We start with a nanobody set against limonene-1,2-epoxide hydrolase, holding on mainly through two of its loops, CDR2 and CDR3. Every structure here, and the direction of every change in binding, is computed rather than measured.

Here is the target: MSHDTKTLAEQVVRAFEARDIESMSALLADDVRLEDVPLGAHVGRHAVVEKITDFFGKASTYRWEQQRLIAQGSTAIVERTSHIVLGGKEIRLPMVVILEFDANGKLTLFKDYFDLQTLERQLA

And here is the starting nanobody: EVQLVESGGGLVQPGRSLTLSCAASGFSFSTAAAGWYRQAPGKQRELVAAILLVNLQYADSVKGRFTISRDNAKNSIYLQMNSLRPEDTALYYCAAVEIRSLDWYWGQGTQVTVSS

The two are predicted to dock like this:
Amino acid sequence: MSHDTKTLAEQVVRAFEARDIESMSALLADDVRLEDVPLGAHVGRHAVVEKITDFFGKASTYRWEQQRLIAQGSTAIVERTSHIVLGGKEIRLPMVVILEFDANGKLTLFKDYFDLQTLERQLA
Amino acid sequence: EVQLVESGGGLVQPGRSLTLSCAASGFSFSTAAAGWYRQAPGKQRELVAAILLVNLQYADSVKGRFTISRDNAKNSIYLQMNSLRPEDTALYYCAAVEIRSLDWYWGQGTQVTVSS
């Protein structure tokens, strides 16, 4: 079975931007790890879906301004600026996510790197 | 249930000092971005000082006069206000956002009045 890692990564990005929980859940492996590197991780499809659902309930808007996407093997890396409104605060957060996919094309890793200080300053 | 309880407000003369305290229950300041906001009558609420996980932040109007601190053992934050001016008169609110959950919490406020 073959799949294009770039196409899979683009599906993940579209599901996040559309805030489409059902589509996102369908893209996740059973043992998926979602990590916000400065903050911690959630493991398993159920825990990850709960975390994403909670985030979407708090973010009134959420958009990726993508700068680049690089895919090689089963790994994709997306550099973007996330535009988020949380608690009425406008946040612009430069981020890099590492995405890993299994042989069935399911997401096993969503590892999001960002500067915690940049986020905190905009929440204050 | 989360509560933030401010104390230490009052009436003081210009040039004097006051310390505000905010005690938290139901969550921990050690995993939160927290701070003090103030609102004078007819004005928008403004940030006074914030104590982030790794940094401090102050409004320009209070730099050098106010100091924010955190005591994790007492689960409290403080605002030391020195060289108070009439312009510092406001209702002062303790606020926090728990960083992992992104839940915001606010206290009811404590009044600071600076006048002769």
């Amino acid at each position: 079975m073959s799949h294009d890692t770039k196409t899979l990564a683009e599906q993940v990005v579209r599901a996040f931007e559309a805030r489409d929980i059902e589509s996102m859940s369908a893209l996740l492996a059973d043992d998926v790890r979602l990590e916000d590197v400065p903050l911690g991780a959630h493991v398993g499809r159920h825990a990850v879906v709960e975390k994403i659902t909670d985030f979407f309930g708090k973010a009134s808007t959420y958009r990726w301004e993508q700068q680049r996407l690089i895919a090689q093997g089963s790994t994709a890396i997306v550099e973007r600026t996330s535009h988020i409104v949380l608690g009425g605060k406008e946040i612009r957060l430069p981020m890099v996510v590492i995405l890993e996919f299994d042989a069935n094309g399911k997401l096993t890793l969503f590892k999001d790197y960002f500067d915690l200080q940049t986020l905190e300053r905009q929440l204050a | 249930e989360v509560q933030l309880v401010e104390s230490g407000g009052g009436l003081v003369q210009p040039g004097r000092s006051l310390t505000l305290s905010c005690a938290a229950s139901g969550f921990s300041f050690s995993t939160a971005a927290a701070g003090w906001y103030r609102q004078a009558p007819g004005k928008q609420r403004e940030l006074v000082a914030a104590i982030l996980l790794v940094n401090l932040q102050y409004a320009d109007s209070v730099k050098g006069r106010f100091t924010i601190s955190r005591d994790n053992a007492k689960n409290s934050i403080y605002l030391q206000m020195n060289s108070l001016r009439p312009e510092d008169t406001a209702l002062y609110y303790c606020a926090a956002v728990e960083i992992r959950s992104l839940d915001w919490y606010w206290g009811q406020g404590t009044q600071v009045t600076v006048s002769s």

Numbering runs sequentially along each chain, not by an antibody scheme. CDR2 sits on the target's C-terminal helix, with L52, L53 and V54 covering the target's Q117, E120 and R121. The binder's V97 and framework L47 meet the target's L123 and A124. Further along CDR3, residues 99 to 104 reach the target's strand residues L39, L86 and K89, and another helix carrying K51, F55 and K58. This design is our running best as we begin.

Trial 1, V97E/S101F, is worth a look, because it is predicted to impair binding. In CDR3, V97 rests on the target's L123, and S101 hydrogen-bonds through its backbone to the target's K58. The variant cannot be placed reliably, so its contacts are unknown. A charge beside a leucine could be costly, as could the bulky ring.

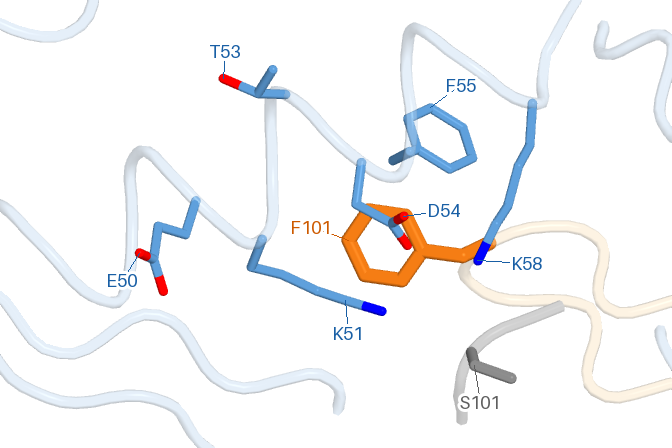
S101F overlaid on the earlier pose near target K51, D54, F55 and K58, with the old side chain gray, the new one orange and target residues blue. Each close-up shows one of several predicted models, with close polar atoms joined by dashes; only those that persist from model to model count as bonds in the text.

In trial 2, L53Q/V54G/I99L/R100K is expected to disfavor complex formation. The original CDR2 pair touches the target's E120 and Q117, and the CDR3 pair engages its L39 and K51. No dependable pose emerges afterward, and with both loops altered, we can't assign the loss to one change.

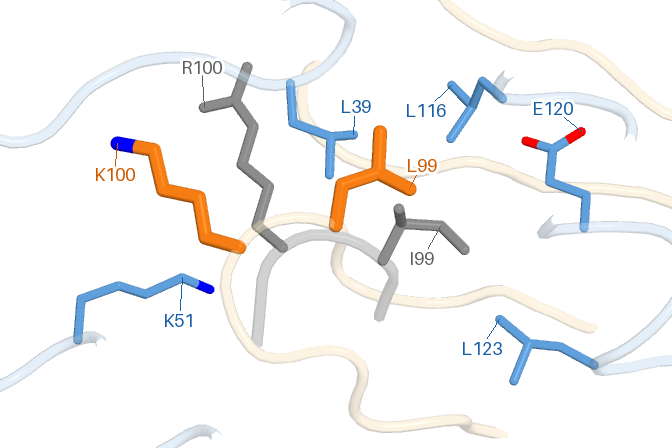
I99L and R100K beside target L39, K51 and E120.

Trial 3's R100L/S101T/L102H/D103L variant is predicted to bind worse. It gives up the arginine that bonds to the backbone of target L39, the leucine lying on target F55 and L86, and the aspartate paired with target K58. Its placement is uncertain, but losing polar and hydrophobic matches together is a plausible cause.

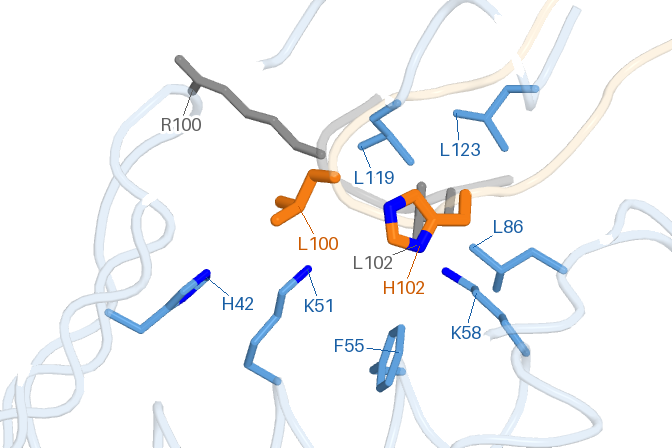
L102H and R100L overlaid on the earlier pose, near target K51, F55, K58 and L86.

When L52F is modeled in trial 4, the complex is destabilized. The CDR2 leucine lies against the target's E120 and R121, whose side chains offer hydrocarbon stems beneath their charged tips. With phenylalanine, there is no trustworthy pose to show why the ring fares worse in this background.

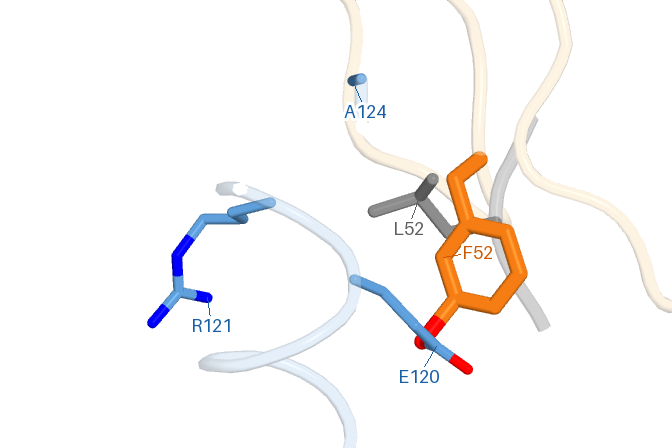
L52F beside target E120, R121 and A124.

Trial 5, L52I/V54F, deserves a look for its predicted weakening of binding. These CDR2 positions cover the target's Q117, E120 and R121, and the variant finds no clear seat. Both replacements are hydrophobic, which suggests that hydrophobicity alone is not enough along this helix.

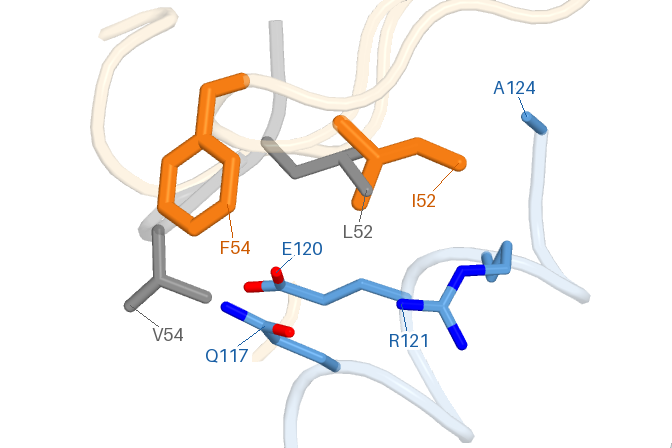
L52I and V54F near target Q117, E120 and R121.

In trial 6, A50I/L53R/N55Q/I99E is computed to disfavor complex formation. A50 and N55 only graze the target, while L53 holds target E120 and I99 leans on target L39. The new arrangement is unresolved. Glutamate seems a poor partner for that leucine, though any of the CDR2 changes could contribute.

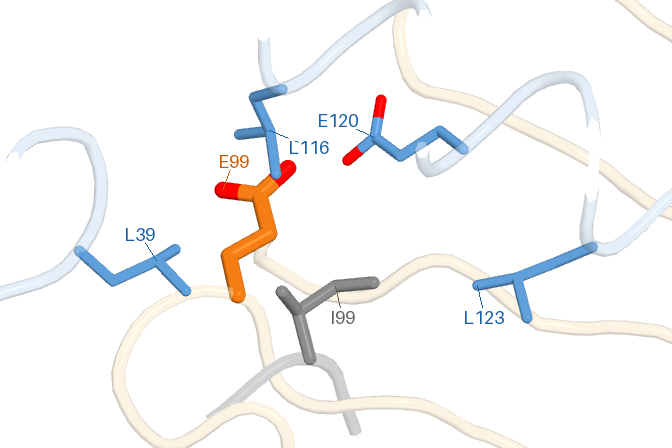
I99E among target L39, L116, E120 and L123.

The A33V variant, trial 7, is predicted to bind far better. This CDR1 alanine has no steady contact, whereas valine reaches the target's E120 and A124. The binder's W104 also gains contact with target G87. Since the change comes alone, we can credit it: the added methyl groups probably fill a gap at the end of the helix. A33V goes forward in the running best.

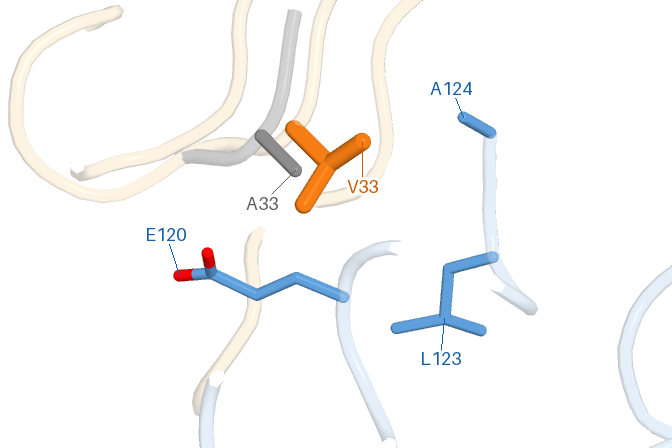
A33V beside target E120, L123 and A124.

When we model L102I in trial 8, the complex is destabilized. Leucine at this CDR3 position touches both F55 and L86 of the target, but isoleucine keeps only L86. The side chains are the same size, so shape is the likely issue: branching nearer the backbone seems to leave the target's ring uncovered. We keep leucine.

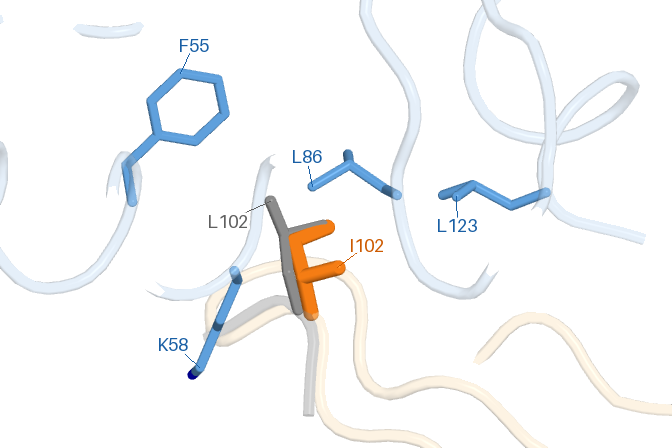
L102I near target F55, K58 and L86.

Trial 9, L52F/L53Q/Q57R/R100K, merits attention because it improves predicted binding. F52 keeps the contacts with target E120 and R121 and extends to A124. Q53 hydrogen-bonds to target E120, replacing leucine's packing and backbone bond, while position 57 stays peripheral. K100 retains the backbone bond to target K51 but loses arginine's bond to target L39, and the binder's V54 leaves target Q117.

All four changes enter the running best. Recall that L52F alone hurts the starting design, and that L53Q and R100K belong to a losing set in trial 2. Their value may depend on their neighbors, perhaps V33, but we can't divide the credit.

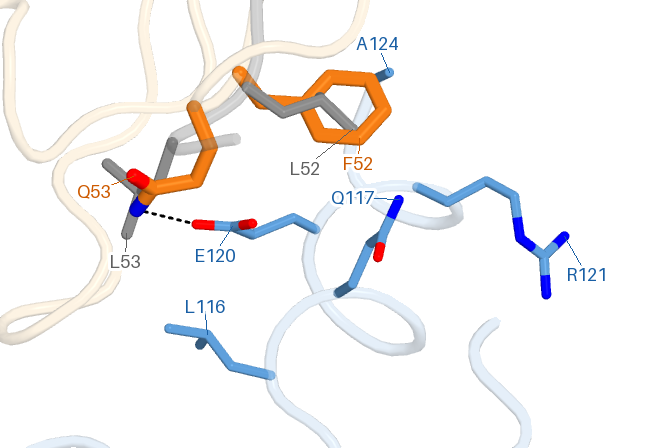
L52F and L53Q near target Q117, E120, R121 and A124.

In trial 10, F52I/S101M is expected to disfavor the complex. I52 touches the same target residues as phenylalanine, and M101 keeps the backbone bond to target K58, so the local contacts explain little. Elsewhere, V33 loses a contact it makes with target L123 in the running best, which may reflect a shift in seating.

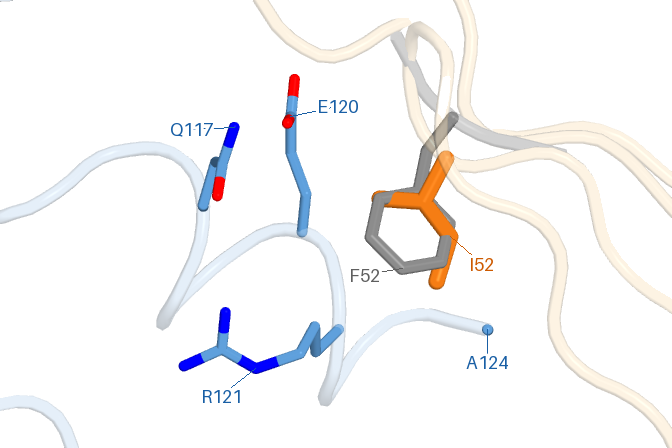
F52I beside target E120, R121 and A124.

Trial 11's V33W/I99Y/L102W/W104L variant binds far worse in the prediction. Large rings replace the aliphatic side chains that meet the target's C-terminal helix, L39, F55 and L86, while the tryptophan spanning target G87, K89 and L123 shrinks. No convincing pose results. Crowding at some sites and lost coverage at another is a reasonable guess.

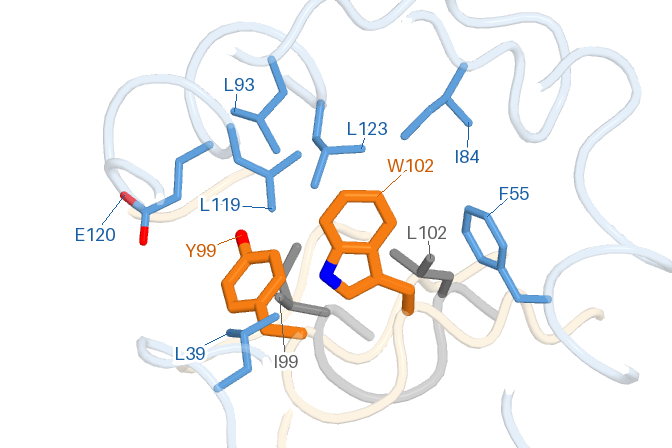
L102W and I99Y among target L39, F55, L119 and L123.

With D103Y/W104H modeled in trial 12, the complex is strongly destabilized. Tyrosine cannot reproduce D103's salt bridge to target K58, and histidine offers less surface than tryptophan to target G87, K89 and L123. The variant's position is uncertain, and either CDR3 change might be responsible.

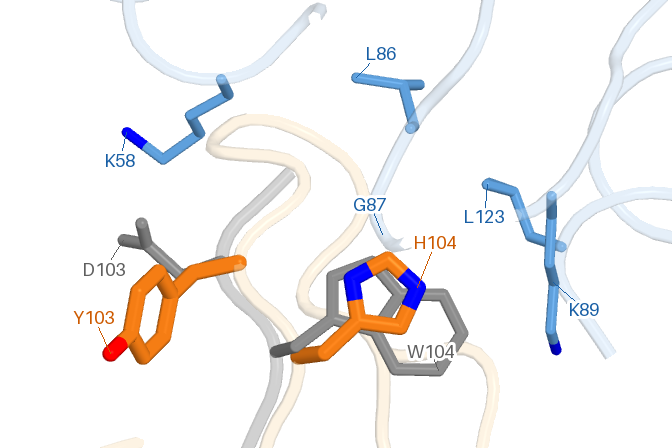
W104H and D103Y near target K58, G87, K89 and L123.

Trial 13, K100R/S101G/L102H/D103G, is worth examining, because it sharply impairs predicted binding. This stretch of CDR3 ordinarily holds the target's K51, F55, K58 and L86, and now we have no reliable pose. As in trial 3, both the leucine and the acid are gone, and the glycines may also loosen the loop.

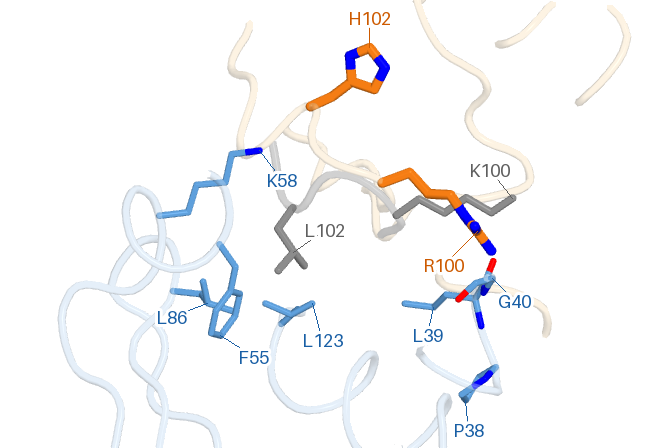
L102H and K100R overlaid on the earlier pose, near target L39, F55, K58 and L86.

In trial 14, F52L/N55R/R57I/S101G is predicted to disfavor complex formation. N55 hydrogen-bonds to target Q117 in the running best; arginine instead puts a positive charge near target R121, where repulsion is plausible. L52 falls short of target A124, I57 stays peripheral, and G101 keeps its backbone bond. Although V54 regains target Q117, V33 leaves target L123, and the binder's Y37 and Q53 lose hydrogen bonds to target K89 and E120. The cost may be spread widely.

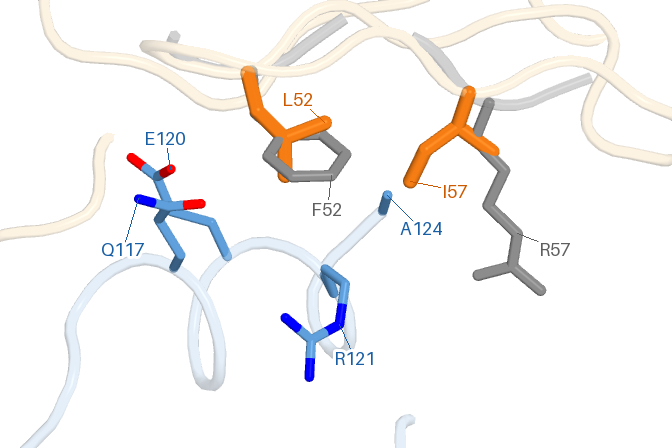
F52L and R57I near target E120, R121 and A124.

The S28T/F29L/R57Y/K100G variant, trial 15, is expected to bind far worse. Neither CDR1 position has a steady contact before or after. Y57 loses arginine's glancing touch, G100 keeps the backbone bond to target K51, and V33 slips off target L123. That hardly explains so large a drop. Perhaps F29 supports the shape of CDR1, or glycine makes CDR3 too flexible.

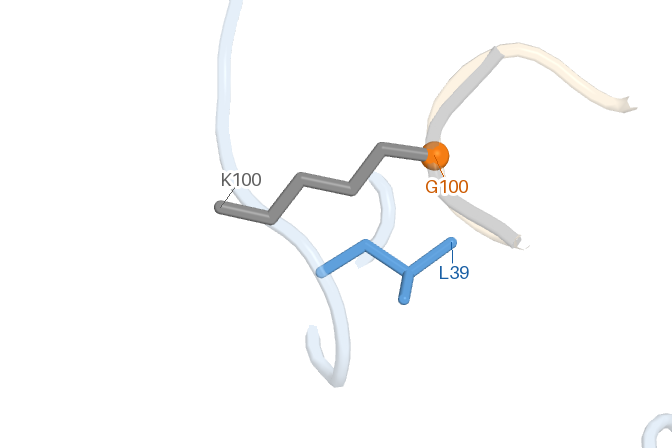
K100G beside target L39.

When N55H/R57Q is modeled in trial 16, the complex is stabilized. In CDR2, H55 preserves the hydrogen bond to target Q117 and also packs against that residue. Q57, like arginine, only brushes target R121 and A124. The gain comes despite losing Y37's bond to target K89 and F52's contact with target A124. It could reflect the histidine's packing, less positive charge near target R121, or both. This becomes the running best.

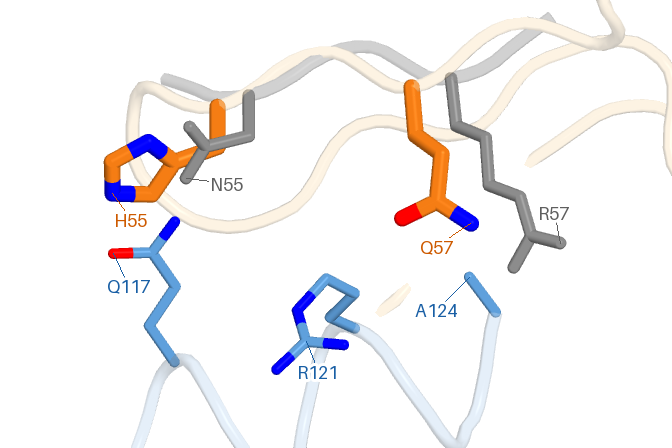
N55H and R57Q beside target Q117, R121 and A124.

Trial 17, D103Y/W104Y, is worth a look, because it is predicted to weaken binding greatly. Y103 lies against target K58, but the salt bridge is gone. Y104 keeps target G87 and L123 and bonds to the latter's backbone, while giving up target K89. Elsewhere, Y37 regains its bond to target K89, and K100 loses its packing against target L39. The new hydrogen bonds apparently cannot make up for the lost charge pair and packing.

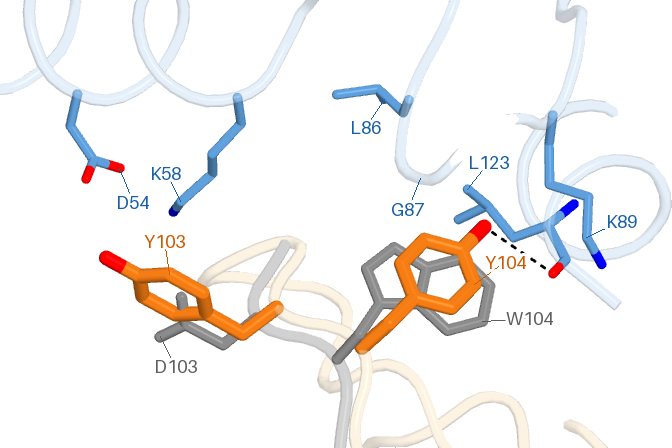
W104Y and D103Y near target K58, G87, K89 and L123.

The best design overall is therefore the one from trial 16, which is predicted to bind far better than the start. It carries A33V/L52F/L53Q/N55H/R100K, with position 57 back at glutamine.

Here is its sequence: EVQLVESGGGLVQPGRSLTLSCAASGFSFSTAVAGWYRQAPGKQRELVAAIFQVHLQYADSVKGRFTISRDNAKNSIYLQMNSLRPEDTALYYCAAVEIKSLDWYWGQGTQVTVSS

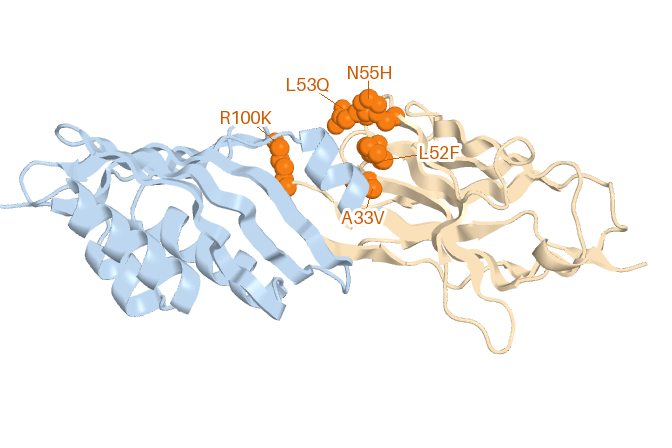
The whole final complex, with the target pale blue, the binder pale orange and side chains that differ from the start as orange spheres.

So what does this target want? Along its C-terminal helix, the predictions favor a compact hydrophobic side chain at binder position 33, where valine gives the one gain we can trace to a single change. With it in place, they favor F52 against target E120 and R121, and the hydrogen-bonding Q53 and H55 facing target E120 and Q117, though each of these wins only as part of a group. The binder's L47 and V97 supply hydrophobic cover for target A124 and L123.

In CDR3, the predictions favor keeping aliphatic I99 on target L39, leucine at 102 on target F55 and L86, an acid at 103 opposite target K58, and the broad ring of W104 across target G87, K89 and L123. Of those, only L102 is tested alone. The binder's K100 and S101 add backbone bonds to target K51 and K58.

The predictions argue against isoleucine at 102 and against replacing D103 and W104 together. More tentatively, they suggest avoiding positive charge near target R121, acids facing target L39 or L123, added glycines in CDR3, and several large rings at once where aliphatic side chains already fit.